Mutating a nanobody against YtxJ

The target is the bacillithiol system protein YtxJ from Robiginitalea.

Target sequence: MKLGSLFKSGRGDKPVFPWKPLNQEEQLEQLLQDSADRPQVVFKHSTRCGISSMMLRRFENIWINEEGADFYYLDLISFRGLSAMIADKSGVRHESPQVLIFENGQVKAVASHSAIGELSL

Starting nanobody, numbered sequentially along the chain: QVQLVESGGGLVQAGGSLRLSCAASGSISSTYSMGWYRQAPGKQRELVATIYAGGSTLYADSVKGRFTISRDNAKNTVYLQMNSLKPEDTAVYYCRHTEPGRLRGKSYWGQGTQVTVSS

Here is the predicted structure of the unmutated complex.
Amino acid sequence: MKLGSLFKSGRGDKPVFPWKPLNQEEQLEQLLQDSADRPQVVFKHSTRCGISSMMLRRFENIWINEEGADFYYLDLISFRGLSAMIADKSGVRHESPQVLIFENGQVKAVASHSAIGELSL
Amino acid sequence: QVQLVESGGGLVQAGGSLRLSCAASGSISSTYSMGWYRQAPGKQRELVATIYAGGSTLYADSVKGRFTISRDNAKNTVYLQMNSLKPEDTAVYYCRHTEPGRLRGKSYWGQGTQVTVSS
Repeated sequence: MKLGSLFKSGRGDKPVFPWKPLNQEEQLEQLLQDSADRPQVVFKHSTRCGISSMMLRRFENIWINEEGADFYYLDLISFRGLSAMIADKSGVRHESPQVLIFENGQVKAVASHSAIGELSL
Repeated sequence: QVQLVESGGGLVQAGGSLRLSCAASGSISSTYSMGWYRQAPGKQRELVATIYAGGSTLYADSVKGRFTISRDNAKNTVYLQMNSLKPEDTAVYYCRHTEPGRLRGKSYWGQGTQVTVSS
């Protein structure tokens, strides 16, 4: 295993969490198909909510080294339509913040609010 | 506890059709998704089709236009209509029901039904 931190810039930058922005309907269809091969994790975030911001940072710290899944960030303020589609496809009531894990085209796990910190693959 | 029973498999010539059924027993909610999966010998189980709580569907690219998933919530049954079958569709077909849970959901699989497509 190689330590990427040995070759980081000299500016003291922290590792950047590998978020994929979820901002198009086609991406939701694709991630559901991709979930047959790798878990797909969607973090629904409200930028105007302190609990959502706190849980986002906690999620990033816990999951930064997970390489077995793909991670999507959904901005709930900007993309309300996608949030509604996720609720429709998952059968899970929308909450904020909320994380959903998709496997094999279906929702396997969901956590909202402080429960996000207890989530695992 | 949910039990899933698949039926409708069999031997069919290429170009033919089959209709699979998956009956669920026990306590299930029509608000959860149901899906069909298949596994050919020596291969990984793969998604075929899913029907979501709201009625929207998802299909694997290899079956789009040929297979149709549908659900009868009153009978707790999901169907897979398979048309224009190809030898590559030969597999054991499994029904899956997933109940999302707080932290970790529950998944239920049927025992499978064999579909064999001869050339």

All structures, and all gains or losses in binding, are computed rather than measured.

The first design carries the nanobody mutations Ser33→Leu/Arg102→Tyr, and predicted affinity rises sharply. Leu33 rests against target Gln106, as the serine does. Tyr102 grazes target Val110, Ala111 and Ser112, where the arginine grazes Val110 and Ala115. Other contacts shift: binder Arg96 now meets target Gln106, while binder Gly101 loses a backbone hydrogen bond to target Val110. These exchanges do not clearly explain the gain, and neither mutation can take sole credit. This design becomes the baseline.

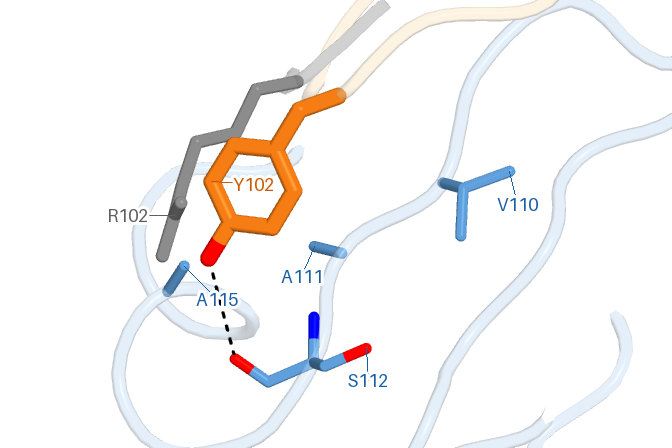
Arg102→Tyr, with the old side chain gray, the new one orange, and target Val110, Ala111, Ser112 and Ala115 blue. Only one of the repeated predictions is pictured each time, with dashes for its possible hydrogen bonds; the text counts only contacts that most of the models share.

With Thr31→Glu/Pro100→Glu, the modelled interaction gets much weaker. Both original residues lie against target Gly91, and the proline also touches target Val92. The mutant cannot be placed reliably, but two charged side chains plausibly suit this uncharged patch poorly.

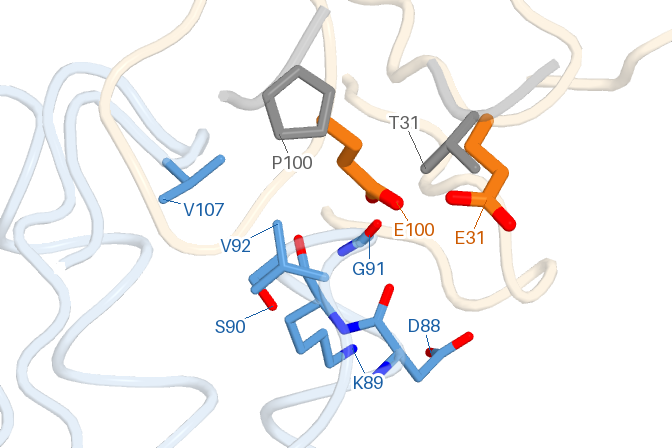
Thr31→Glu/Pro100→Glu overlaid on the baseline pose, near target Gly91 and Val92.

Thr50→Gln/Thr98→Ser is predicted to impair binding severely. In the baseline, Thr50 packs against target Gln106 and Thr98 hydrogen-bonds to it. The new contacts are uncertain, though a longer glutamine or the loss of a threonine methyl group could spoil the fit around that residue.

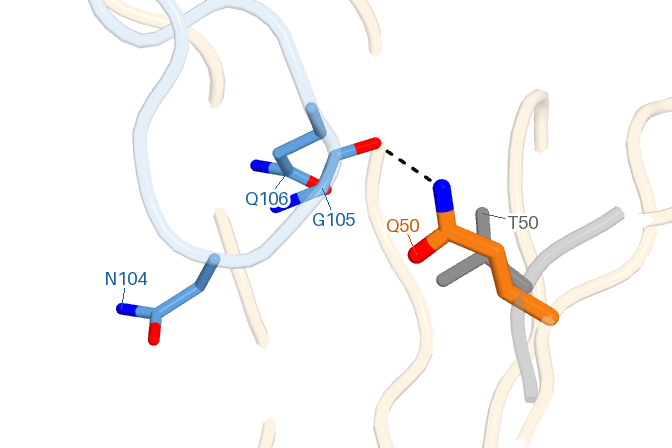
Thr50→Gln beside target Asn104, Gly105 and Gln106.

For Leu33→Met/Tyr52→Leu, predicted affinity is far lower. Leu33 contacts target Gln106, while Tyr52 touches target Leu32, Lys89 and Gly105 and hydrogen-bonds to the Gly105 backbone. No dependable structure emerges. Leucine lacks tyrosine's ring and hydroxyl, a likely cost, although the methionine may contribute.

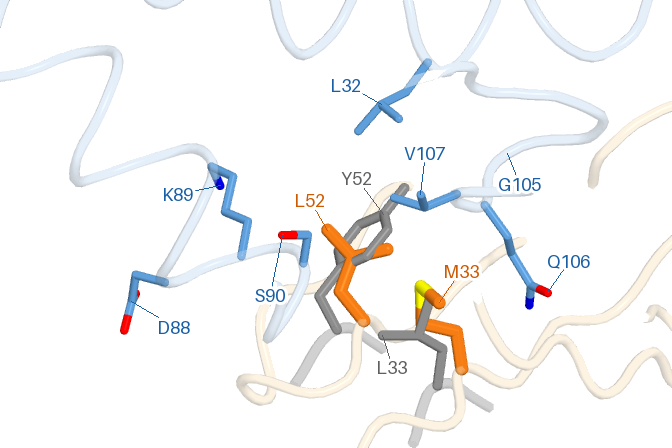
Leu33→Met/Tyr52→Leu with target Leu32, Lys89, Gly105 and Gln106.

Predicted affinity falls steeply with Ser56→Trp/Tyr59→Gln. Ser56 hydrogen-bonds to target Asp88 and Lys89, and the Tyr59 backbone to target Gln33. The mutant's placement is unresolved. Since glutamine could keep a backbone bond, suspicion falls more on the bulky tryptophan replacing a small polar group.

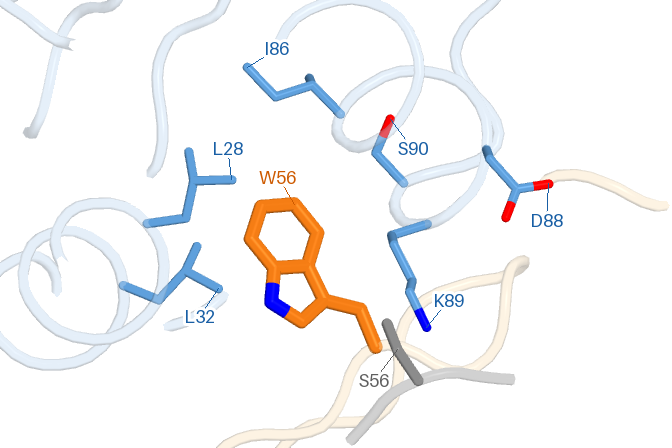
Ser56→Trp near target Leu32, Asp88 and Lys89.

Leu33→Ser/Met34→Ser makes the modelled interaction much weaker. Leu33 lies against target Gln106, which Met34 only brushes, and the serine pair yields no trustworthy complex. Reverting position 33 may undo part of the earlier gain. Position 34 usually points into a nanobody's core, so serine there might also loosen the fold.

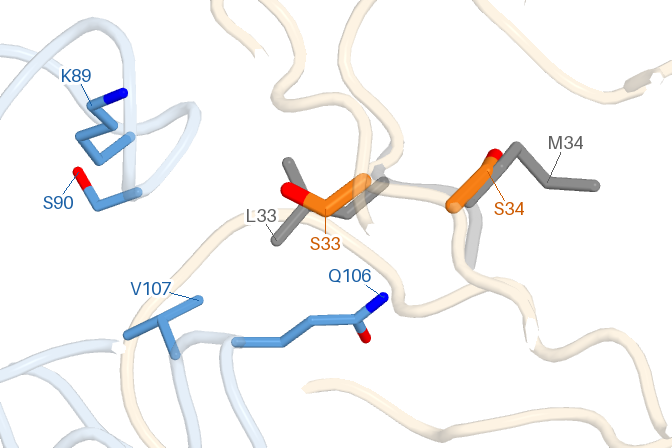
Leu33→Ser/Met34→Ser overlaid on the baseline pose, near target Gln106 and Val107.

The single mutation Tyr52→Trp greatly decreases predicted affinity. Tryptophan's contacts cannot be assigned with confidence, but an aromatic ring alone appears insufficient. The larger indole may fit badly between target Leu32 and Lys89, and it has no hydroxyl to offer the target Gly105 backbone.

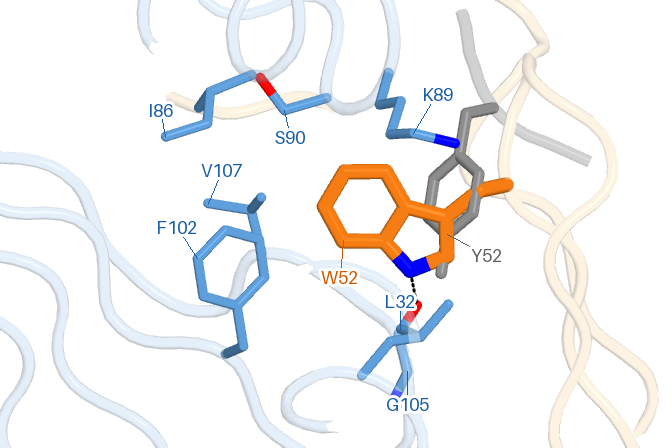
Tyr52→Trp among target Leu32, Lys89 and Gly105.

With Arg96→Lys/Pro100→Tyr, predicted affinity is much lower. Arg96 normally leans on target Gln106, and Pro100 on target Gly91 and Val92. The model settles on no clear arrangement. Lysine keeps the charge but loses arginine's flat guanidinium group, while tyrosine adds bulk and removes proline's backbone constraint. Either could matter.

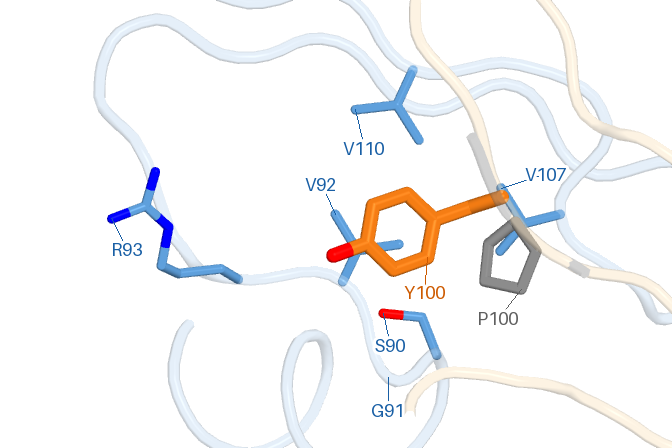
Pro100→Tyr near target Gly91, Val92 and Arg93.

Tyr102→Leu is predicted to impair binding greatly. The tyrosine only skims target Val110, Ala111 and Ser112, and the leucine design has no reliable geometry, so contacts do not explain the size of the loss. Still, this isolated mutation shows that a lightly touching residue can matter to the prediction.

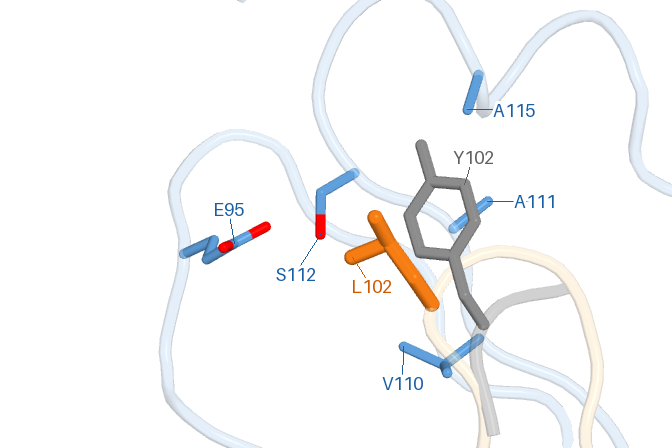
Tyr102→Leu with target Glu95, Val110, Ala111 and Ser112.

The modelled interaction gets far weaker with Thr31→Ser/Ala53→Ser. Thr31 touches target Gly91, and Ala53 shares a backbone hydrogen bond with target Asp88. Both mutations are chemically modest, and without a credible mutant structure the large effect remains unexplained.

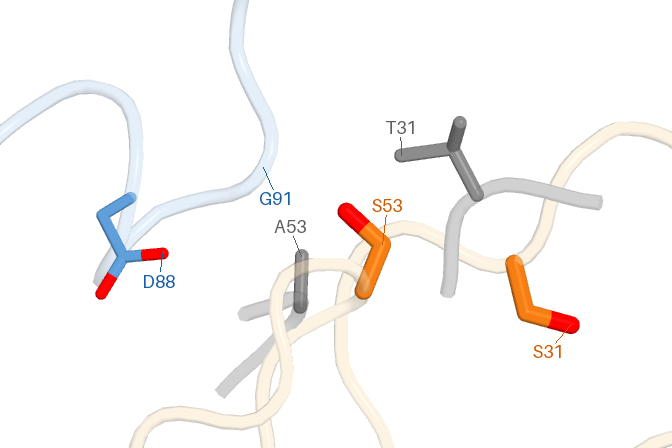
Thr31→Ser/Ala53→Ser beside target Asp88 and Gly91.

After Leu33→Tyr, predicted affinity falls sharply. Tyrosine keeps the contact with target Gln106, reaches target Val107 and hydrogen-bonds to its backbone. However, binder Tyr59 loses its bond to target Gln33, binder Arg96 no longer packs against target Gln106, and the backbone bond with target Asp88 moves from binder Ala53 to Gly54. The larger ring may gain local contacts by displacing the rest of the interface.

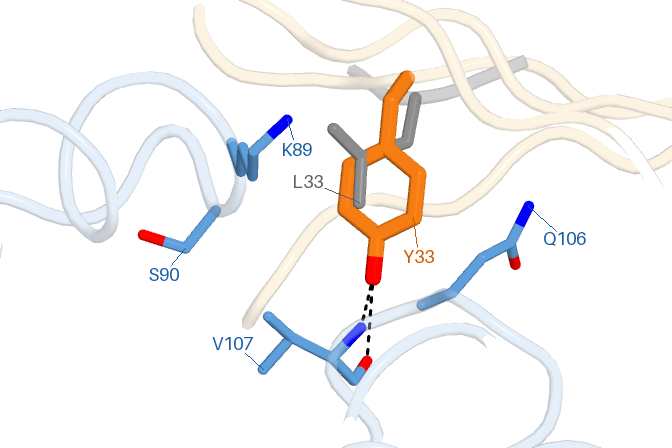
Leu33→Tyr beside target Gln106 and Val107.

Gly55→Ala/Pro100→Gly gives much lower predicted affinity. Gly55 lies just within reach of target Asp88, while Pro100 rests on target Gly91 and Val92. How the mutant sits is unclear. Alanine may restrict a turn that needs glycine, and replacing proline may leave its loop too flexible.

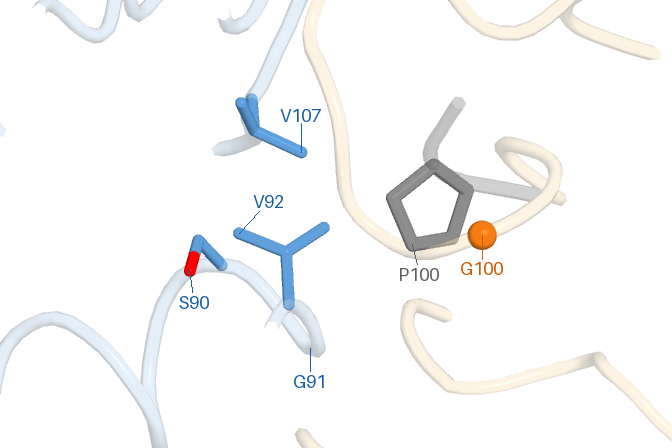
Pro100→Gly overlaid on the baseline pose, near target Gly91 and Val92.

With Leu103→Gly, predicted affinity increases. The leucine's contact with target Glu118 disappears, but the backbone hydrogen bond with target Val110 survives. Binder Tyr102 gains packing against target Glu95, while binder Pro100 loses it against target Val92. Removing a hydrophobic side chain from beside an acidic residue may let the loop settle more comfortably. Gly103 joins Leu33 and Tyr102 in the baseline.

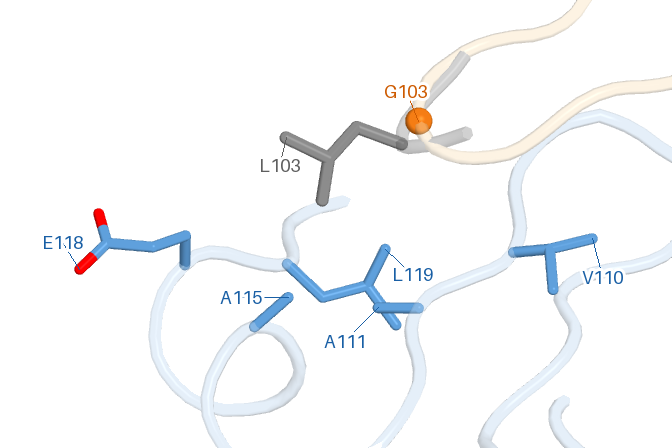
Leu103→Gly with target Val110, Ala115 and Glu118.

Leu58→His/Gly103→Ile leaves the modelled interaction far weaker than in this baseline. Leu58 lies against target Leu32 and Gln33, and Gly103 bonds to target Val110 through its backbone. The mutant gives no dependable contacts. Histidine may be too polar for its patch, and isoleucine returns bulk where removing it has just helped.

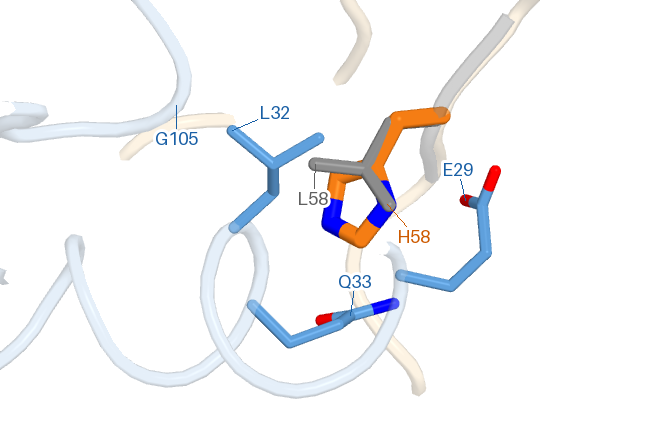
Leu58→His overlaid on the baseline pose, near target Leu32 and Gln33.

For Tyr52→Asn/Arg104→Tyr, predicted affinity decreases greatly. Asparagine is probably too short to reproduce tyrosine's packing and its bond to target Gly105. Arg104 sits near the like charge of target Lys108, yet hydrogen-bonds to target Ser120 and Leu121, so removing the repulsion may sacrifice more than it gains. Both ideas are tentative, as the mutant's position is uncertain.

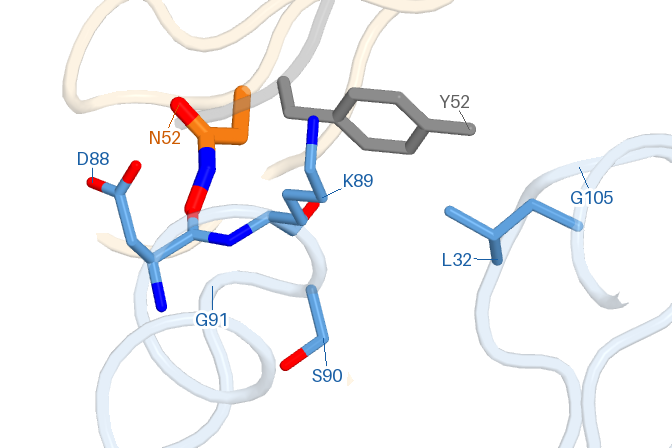
Tyr52→Asn among target Leu32, Lys89 and Gly105.

Gly54→Ser/Gly105→Ser is predicted to improve binding. Both serines keep the glycines' backbone hydrogen bonds, to target Asp88 and Lys108 respectively. Ser54 adds a side-chain bond to Asp88, while Ser105 packs against target Val107 and Lys108 and bonds to their backbones. These additions apparently outweigh the lost contact between binder Tyr52 and target Leu32, though the serines' contributions cannot be separated. Both are kept.

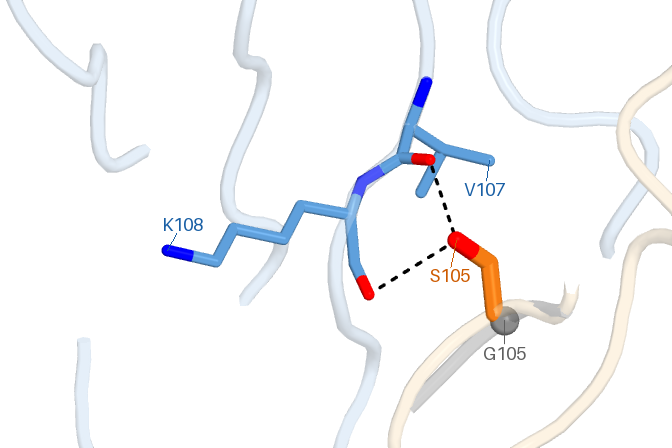
Gly105→Ser beside target Val107 and Lys108.

The best design overall carries Ser33→Leu/Gly54→Ser/Arg102→Tyr/Leu103→Gly/Gly105→Ser. Its interface is confidently modelled, and its predicted affinity is far higher than the starting nanobody's.

Final sequence: QVQLVESGGGLVQAGGSLRLSCAASGSISSTYLMGWYRQAPGKQRELVATIYASGSTLYADSVKGRFTISRDNAKNTVYLQMNSLKPEDTAVYYCRHTEPGYGRSKSYWGQGTQVTVSS

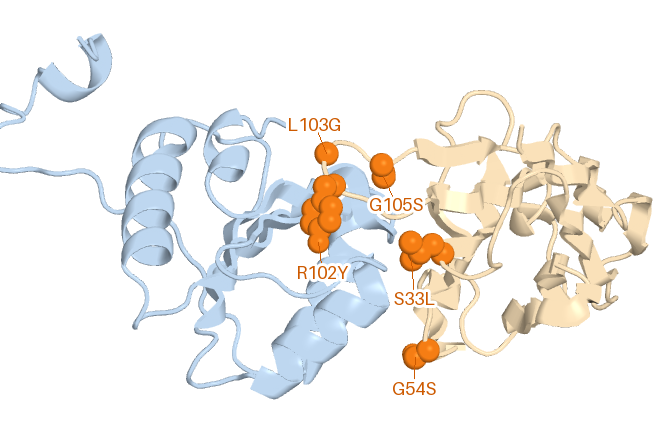
The whole final complex, with the target pale blue, the binder pale orange and side chains that differ from the start as orange spheres.

Against this target, the predictions favor a CDR3 loop that pairs its backbone with the target strand at Lys108 and Val110. Small residues suit that pairing: glycine at binder position 103 and serine at 105. Position 102 favors tyrosine, which in the final model packs against target Val92, Glu95 and Val110 and hydrogen-bonds to Glu95. Binder Pro100 and Arg104 look worth keeping, although they are only tested alongside other mutations.

In CDR2, the predictions favor Tyr52 against target Lys89 and Gly105, small hydroxyl side chains at 54 and 56 facing target Asp88, and Leu58 against target Leu32 and Gln33. Around target Gln106, they favor retaining binder Thr50, Arg96 and Thr98, with leucine at 33. The clearest things to avoid are tyrosine at 33, tryptophan at 52 and leucine at 102, each of which alone sharply lowers predicted affinity. Paired mutations also caution against bulk at 56 and acidic side chains facing target Gly91.